# Side-chain swaps in a nanobody against a leucine-rich repeat protein

The target is a leucine-rich repeat domain-containing protein from Nostocales.

Target sequence: MTEAELLQVIEKAARDGVTKLDLRFNQLSSLPAEIGQLTNLKILRLRGNPLPIPPEILDRPKPGDVKKILNFYFLLQ

Starting nanobody, numbered sequentially like the target: QVQLVESGGGSVQAGGSLRLSCAASGSTFSIGIVGWFRQAPGKEREGVAALFWDDGDTYYANSVKGRFTVSLDNAKNTVYLQMNSLKPEDTALYYCAAIVYIPTDGSKYAFEKYWGQGTQVTVSA

Predicted structure:
């Protein structure tokens, strides 16, 4: 998945107020800051992407973990 | 605008202790996470410790577990790094960084990352 395609997915998800976003196995090496606009998101799945996030943070798909995943990811960038 | 200021660096002998501070100030914002990073000469910057603001949860690099403790003074918007049992290999320039949420329009916010200028820690054998 390209960066432009990911931005389109994020824009649509924000418009639709989605609560779950599955981005597993998309060869993503980065996340755009726009992903933080998904304020209704409860589940974000990122496994299988070359992201610089420890597995114990990345593989926590429970309520409240989205903010921790994104905070940790953007802190490391 | 948000500003981060580190303090508390210095020189100590191996086995000693230091406490670093990272004070956040500025216009309207809320903090998501604060992290401590370090960079020794000739090496890449590495993450050392982090504190999640909302619940106080913490994360430590394996090289500092049991020796370093991160803590929060919410009233002062200040995060501390207590460094005990210091080793020469802990010698580095220490930085704090934060992810903050700045209100934009309506119920929306932006992620922004801020860095401090760094404080030197030197541990002699």
């Amino acid at each position: 998945m390209t960066e432009a395609e990911l931005l389109q997915v994020i824009e649509k998800a924000a418009r639709d107020g989605v609560t779950k976003l599955d981005l597993r196995f998309n060869q993503l090496s980065s996340l755009p800051a726009e992903i933080g606009q998904l304020t209704n998101l409860k589940i974000l799945r990122l496994r299988g992407n070359p992201l610089p996030i420890p597995p114990e943070i990345l593989d926590r798909p429970k309520p409240g973990d989205v903010k921790k995943i994104l905070n940790f990811y953007f802190l490391l960038q | 605008q948000v500003q981060l200021v580190e303090s508390g660096g210095g020189s100590v002998q191996a086995g000693g202790s230091l406490r670093l501070s990272c004070a956040a100030s500025g216009s309207t914002f809320s903090i998501g996470i604060v992290g401590w990073f370090r960079q020794a000469p000739g090496k890449e910057r590495e993450g050392v410790a982090a504190l999640f603001w909302d619940d106080g949860d913490t994360y430590y690099a394996n090289s500092v577990k049991g020796r370093f403790t991160v803590s929060l003074d919410n009233a002062k918007n200040t995060v501390y790094l207590q460094m005990n049992s210091l080793k020469p290999e802990d010698t580095a320039l220490y930085y704090c960084a934060a992810i903050v949420y700045i209100p934009t329009d309506g119920s929306k916010y932006a992620f922004e990352k801020y860095w401090g200028q760094g404080t030197q820690v030197t541990v002699s054998a």

All structures and changes in binding described here are computed predictions, and none has been checked by measurement.

## Trial 1: F52W and K108G

The binder's F52, in CDR2, rests against target K68 and F72, while its K108, in CDR3, has no lasting contact. Would F52W with K108G count as affinity maturation?

Yes, predicted affinity improves, and the pair becomes the running best. W52 keeps both contacts, reaches target I57 and hydrogen-bonds to the backbone of K68. G108 only grazes the target. Binder Y109 gains a backbone hydrogen bond with target G36, while binder D54 loses its salt bridge to K67. Tryptophan's larger ring and NH donor plausibly help, though the swaps share the credit.

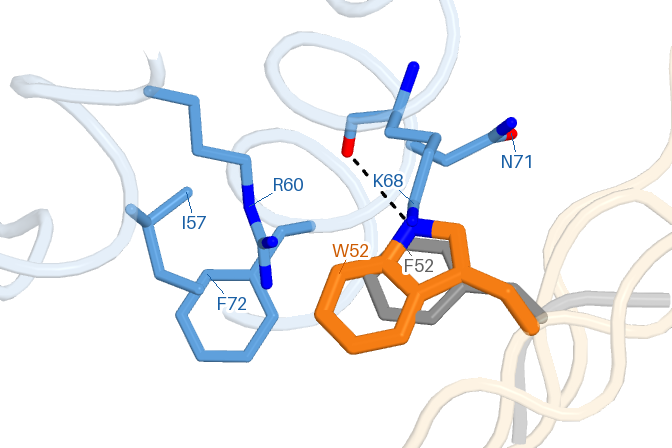
F52W beside target I57, R60, K68, N71 and F72, with the old side chain gray, the new one orange and target residues blue. In every panel, a dashed line is a polar contact in that particular model; the text goes by what most predictions agree on, which may be fewer bonds.

## Trial 2: Y101P and Y109D

In CDR3, Y101 leans on target K67, and Y109 touches T39 besides bonding to G36. With Y101P and Y109D, is binding tightened or loosened?

Seemingly neither, in the model, so the running best stands. P101 just brushes target N71, and D109 keeps only the backbone bond. Neither tyrosine ring appears essential, unless the two effects cancel.

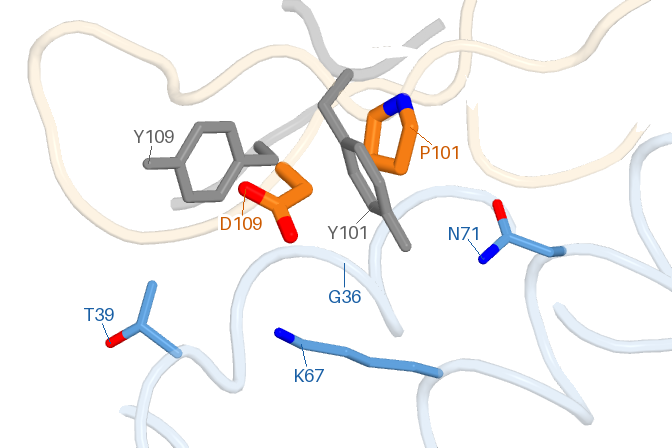
Y101P and Y109D with target G36, T39, K67 and N71.

## Trial 3: G32E

G32, in CDR1, lies lightly against target N71. How does G32E change affinity?

It is predicted to lower it, and the swap is dropped. E32 forms a salt bridge with target K67 and both touches and hydrogen-bonds to N71. However, binder Y109 loses its bond with target G36, and binder F111 leaves L70. The gains in CDR1 may come at the cost of how CDR3 sits.

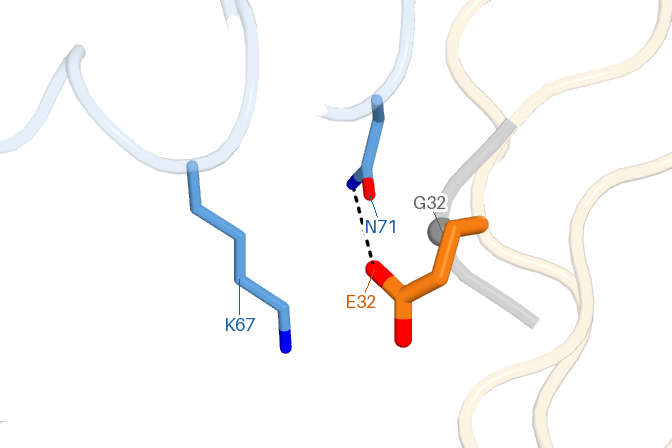
G32E with target K67 and N71.

## Trial 4: I33V

I33, also in CDR1, nestles against N71, F72 and L75 on a target helix. Would I33V mature affinity?

No, it erodes predicted affinity and is not kept. V33 still meets N71 and L75 but no longer reaches F72. Valine is one carbon smaller, which probably leaves this largely hydrophobic patch underfilled.

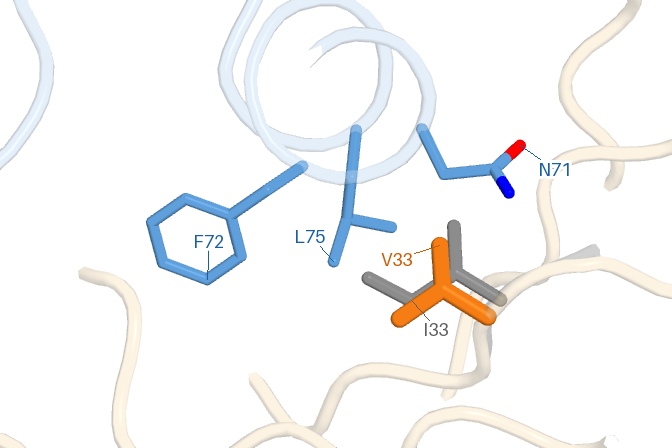
I33V with target N71, F72 and L75.

## Trial 5: G32H and D55E

Binder G32 skims target N71, and D55 in CDR2 forms a salt bridge with K68. Do G32H and D55E tighten or loosen binding?

They loosen it greatly, by the look of the prediction, and both are discarded. H32 lies against N71, but E55 finds no stable partner, so keeping the charge does not keep the bridge. Binder Y109 and F111 also lose target T39 and L70, respectively. Either swap could be responsible.

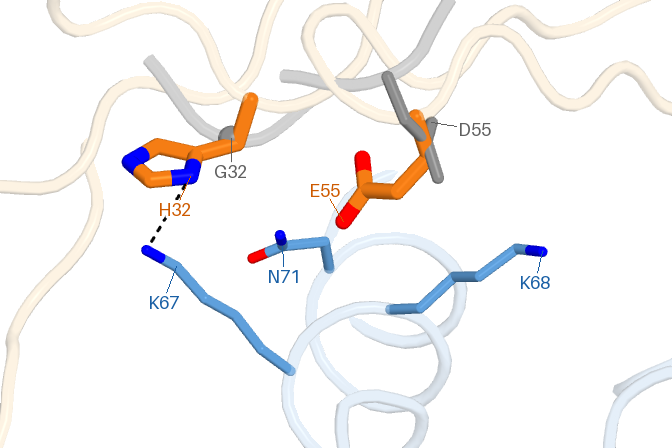
G32H and D55E with target K67, K68 and N71.

## Trial 6: Y101N

Binder Y101 rests its ring on target K67. What does Y101N alone do to affinity?

It probably raises it, according to the model, and this becomes the running best. N101 hydrogen-bonds to target N71, while binder Y109 trades its contact with T39 for K67. A short amide seems well matched to the target's asparagine, since each can both donate and accept hydrogen bonds.

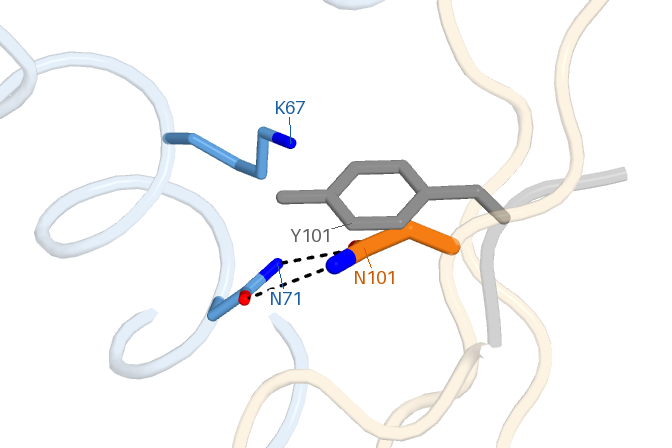
Y101N with target K67 and N71.

## Trial 7: A98R and N101W

In CDR3, A98 grazes target L75 and N101 bonds to N71. Would A98R with N101W be an affinity-maturing change?

No, computed affinity falls sharply, and neither is kept. R98 still only grazes L75. W101 retains a hydrogen bond to N71 and presses on both N71 and K67, while binder Y109 loses K67. These contacts hardly explain so large a fall, though crowding or an unpaired arginine charge might.

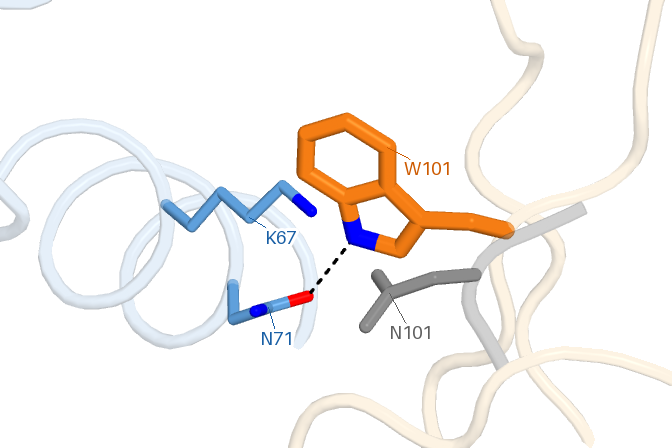
N101W with target K67 and N71.

## Trial 8: W52F and G108A

Binder W52 covers target I57, K68 and F72 and bonds to the K68 backbone, while G108 brushes G36 and T39. With W52F and G108A, is binding tighter or looser?

Looser, the model suggests, so the running best is unchanged. F52 touches the same residues but cannot make the hydrogen bond. A108 stays peripheral, and binder F111 shifts from target G36 to N71. The missing indole NH is a likely cause, although alanine may contribute.

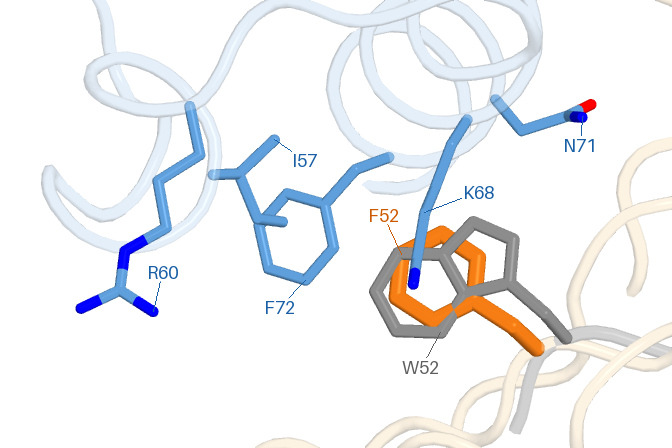
W52F with target I57, R60, K68, N71 and F72.

## Trial 9: K113Y

K113, in CDR3, lies along target L75 and hydrogen-bonds to its backbone. How does K113Y affect affinity?

It is expected to lower it, and lysine stays. Y113 moves both its packing and its backbone bond to target F74. A flexible, positively charged side chain probably suits the exposed carbonyls at this helix end better than a rigid ring does.

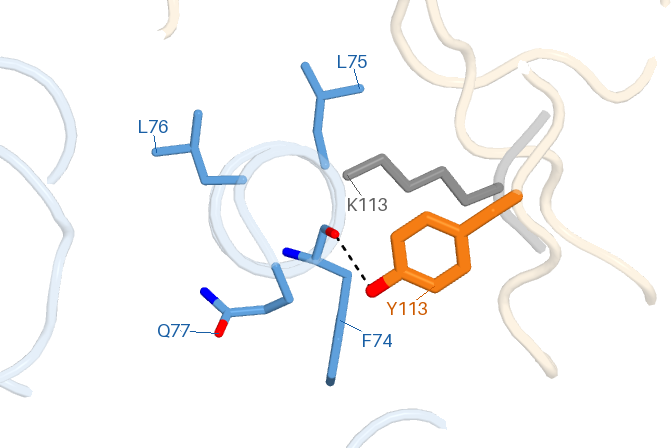
K113Y with target F74, L75, L76 and Q77.

## Trial 10: D55T

Binder D55 pairs its charge with target K68. Would D55T mature affinity?

No, predicted affinity stays about flat, and D55 remains. T55 makes only glancing contact with K68. The bridge may be worth little because binder D57 also pairs with that lysine. Its loss alone therefore seems unlikely to explain trial 5.

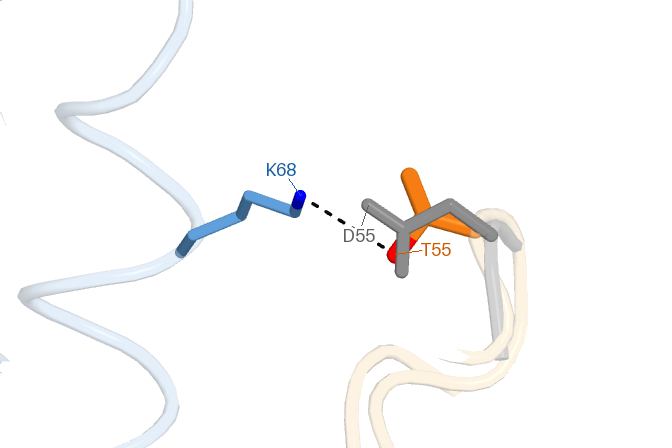
D55T with target K68.

## Trial 11: D57E and Y109I

D57 in CDR2 forms salt bridges with target R60 and K68. Binder Y109 touches K67 and bonds to G36, backbone to backbone. Do D57E and Y109I tighten or loosen binding?

They tighten it, by the look of the model, and both enter the running best. E57 keeps the bridges, and I109 keeps the backbone bond while giving up K67. Binder K113 gains a hydrogen bond to the backbone of target Q77. Glutamate's reach or isoleucine's restraint of the loop could help, but the contacts do not settle which.

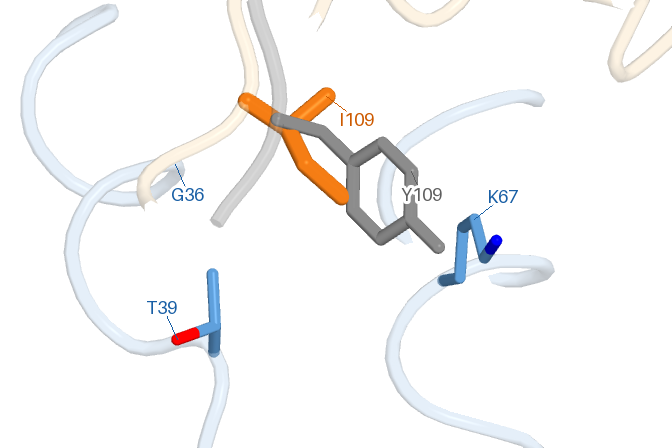
Y109I with target G36, T39 and K67.

## Trial 12: G108L and I109N

Binder G108 skims target G36, Q37 and T39, and I109 holds the backbone bond to G36. How do G108L and I109N change affinity?

The prediction is that they lower it, so both are set aside. L108 only brushes Q37, and N109 loses the bond. Tyrosine, aspartate and isoleucine all supported that bond, so it probably depends on the loop's shape, which either swap might disturb.

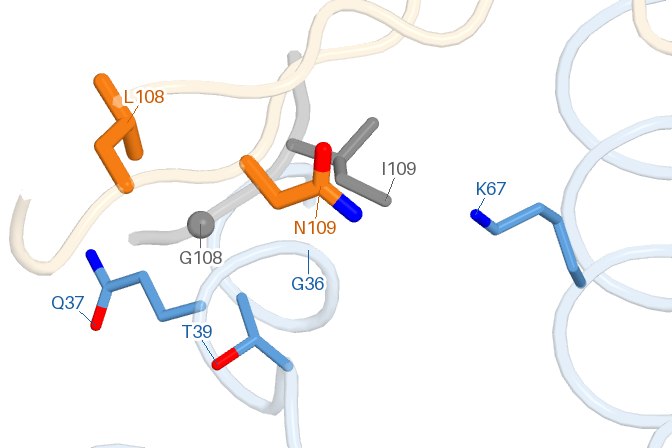
G108L and I109N with target G36, Q37, T39 and K67.

## Trial 13: E57Q and G108S

Binder E57 bridges target R60 and K68, while G108 sits loosely by G36, Q37 and T39. Would E57Q with G108S count as maturation?

No, modelled affinity is roughly level, and the running best holds. Q57 hydrogen-bonds to R60, S108 settles against Q37, and binder D54 picks up a salt bridge with K68. Neighboring acids seem able to cover for one another here.

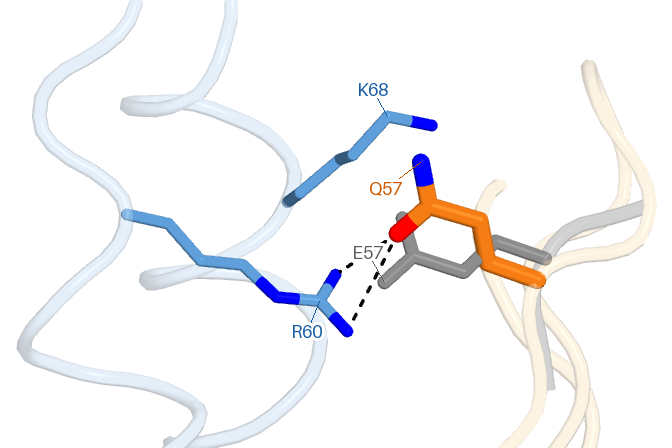
E57Q with target R60 and K68.

## Trial 14: G32Q

Binder G32 makes only faint contact with target N71. With G32Q, is binding tightened or loosened?

Apparently neither, as computed, and glycine stays. Q32 hydrogen-bonds to target K67 and rests on N71, which binder F111 now touches too. This position can evidently take a side chain, but the added polar contact may only repay the cost of shedding water.

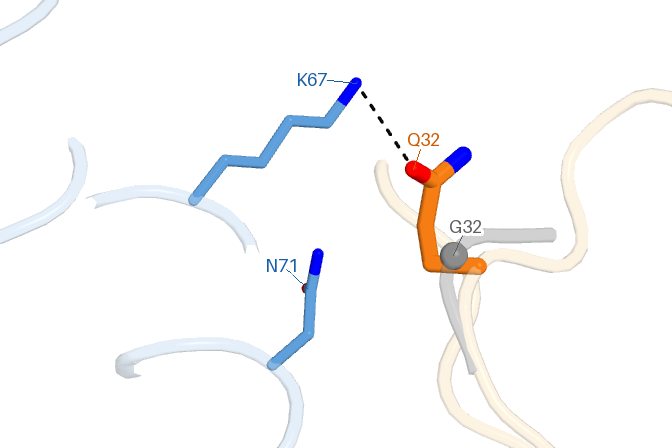
G32Q with target K67 and N71.

## Trial 15: G32L and G108D

Both binder glycines touch the target lightly, G32 at N71 and G108 around Q37. What do G32L and G108D do to affinity?

They are predicted to lower it steeply and are not carried forward. L32 meets N71, and D108 forms a salt bridge with target K67. Meanwhile binder I99 and N101 lose their hold on N71, and I109 loses its bond to G36. The new contacts may pull CDR3 out of place.

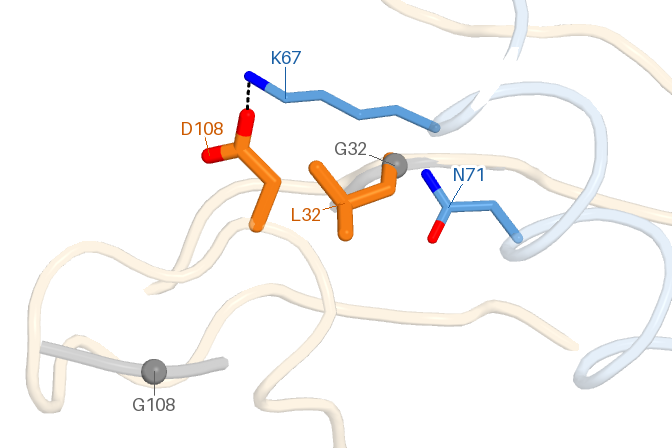
G32L and G108D with target K67 and N71, the old binder laid onto the new pose.

## Trial 16: G32A and I33S

Binder G32 borders target N71, and I33 fits against N71, F72 and L75. Would G32A with I33S mature affinity?

No, predicted affinity erodes badly, and the pair is dropped. The model cannot place the binder reliably, so new contacts are unknown. Since even valine falls short at 33, small, polar serine is the likelier cause.

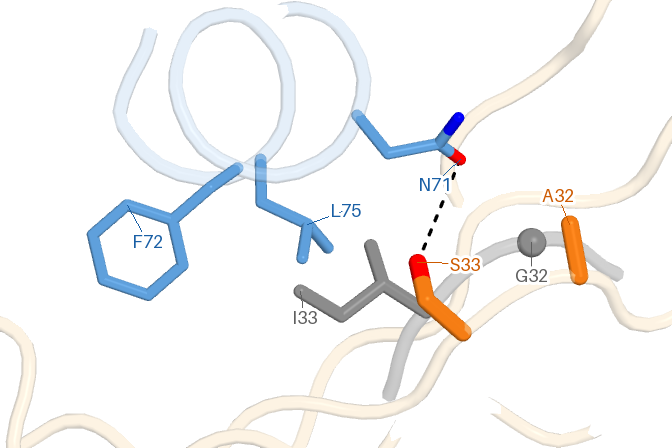
G32A and I33S with target N71, F72 and L75.

## Trial 17: I33Q and G35I

In CDR1, I33 contacts target N71, F72 and L75, and G35 just reaches L75. Is binding tightened or loosened by I33Q and G35I?

Much loosened, the prediction indicates, and neither is retained. Again no trustworthy binding arrangement emerges. Glutamine may be too polar for this patch, and isoleucine may not fit where glycine sat.

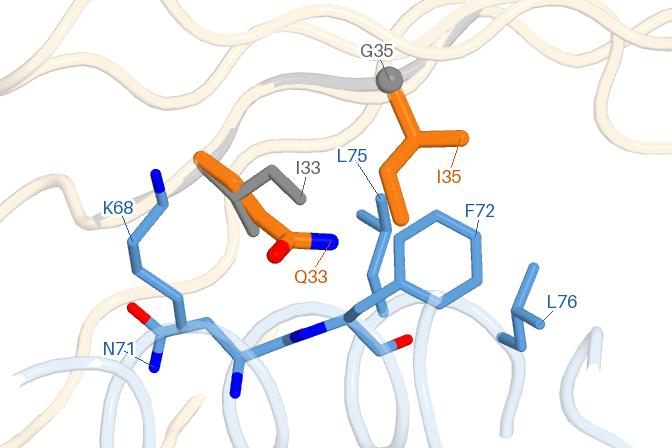
I33Q and G35I laid onto the earlier design's pose, with target K68, N71, F72, L75 and L76.

## Trial 18: N101F and K113R

Binder N101 bonds to target N71, while K113 touches L75 and bonds to the backbones of L75 and Q77. How do N101F and K113R change affinity?

They are expected to cut it severely, leaving the running best in place. R113 preserves lysine's contacts and also lies against Q77. F101 has no consistent partner, and binder F111 loses target G36. Phenylalanine, which cannot replace the amide's hydrogen bond, is the stronger suspect, though it is not tested alone.

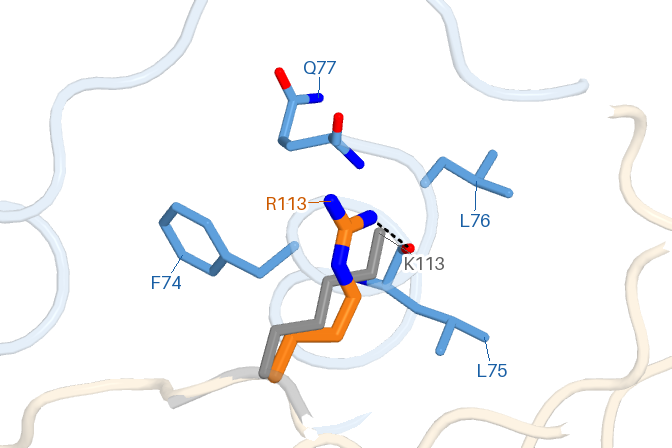
K113R with target F74, L75, L76 and Q77.

## The final design

The overall best comes from trial 11 and carries F52W, D57E, Y101N, K108G and Y109I. It is predicted to bind far better than the start, with a confidently modelled interface.

Final sequence: QVQLVESGGGSVQAGGSLRLSCAASGSTFSIGIVGWFRQAPGKEREGVAALWWDDGETYYANSVKGRFTVSLDNAKNTVYLQMNSLKPEDTALYYCAAIVNIPTDGSGIAFEKYWGQGTQVTVSA

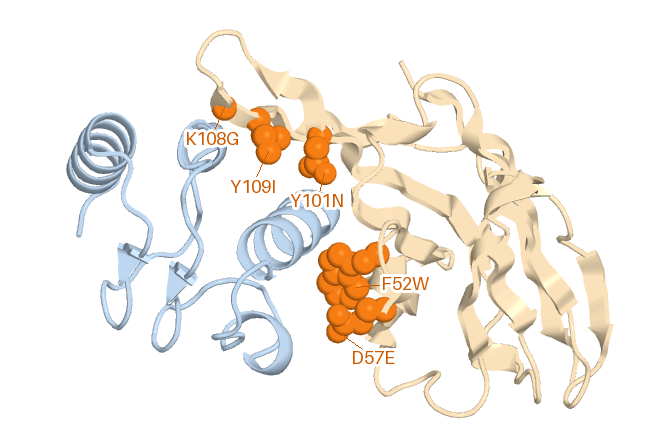
The final complex, with the target pale blue, the binder pale orange and side chains that differ from the start as orange spheres.

## What does this target want from a binder?

The predictions favor hydrophobic cover for the target's helical face from L70 to L76, supplied by binder I33, framework F37, W52, Y59, I99 and F111. Of these, only 33 and 52 are varied. Isoleucine does best at 33, and the better designs have tryptophan at 52, where it also bonds to the target's backbone.

Around that core, they favor asparagine at 101 facing target N71, lysine at 113 by the backbone of L75 and Q77, and a CDR3 shape that lets residue 109 bond to G36. Acids at binder 55 and 57 complement target K68 and R60, though either charge appears dispensable.

The predictions discourage smaller or polar residues at binder 33, tyrosine at 113 and, less certainly, large rings at 101. Replacing the glycines at 32 and 108 brings no predicted gain, and new salt bridges from there to target K67 coincide with lost CDR3 contacts and weaker modelled binding.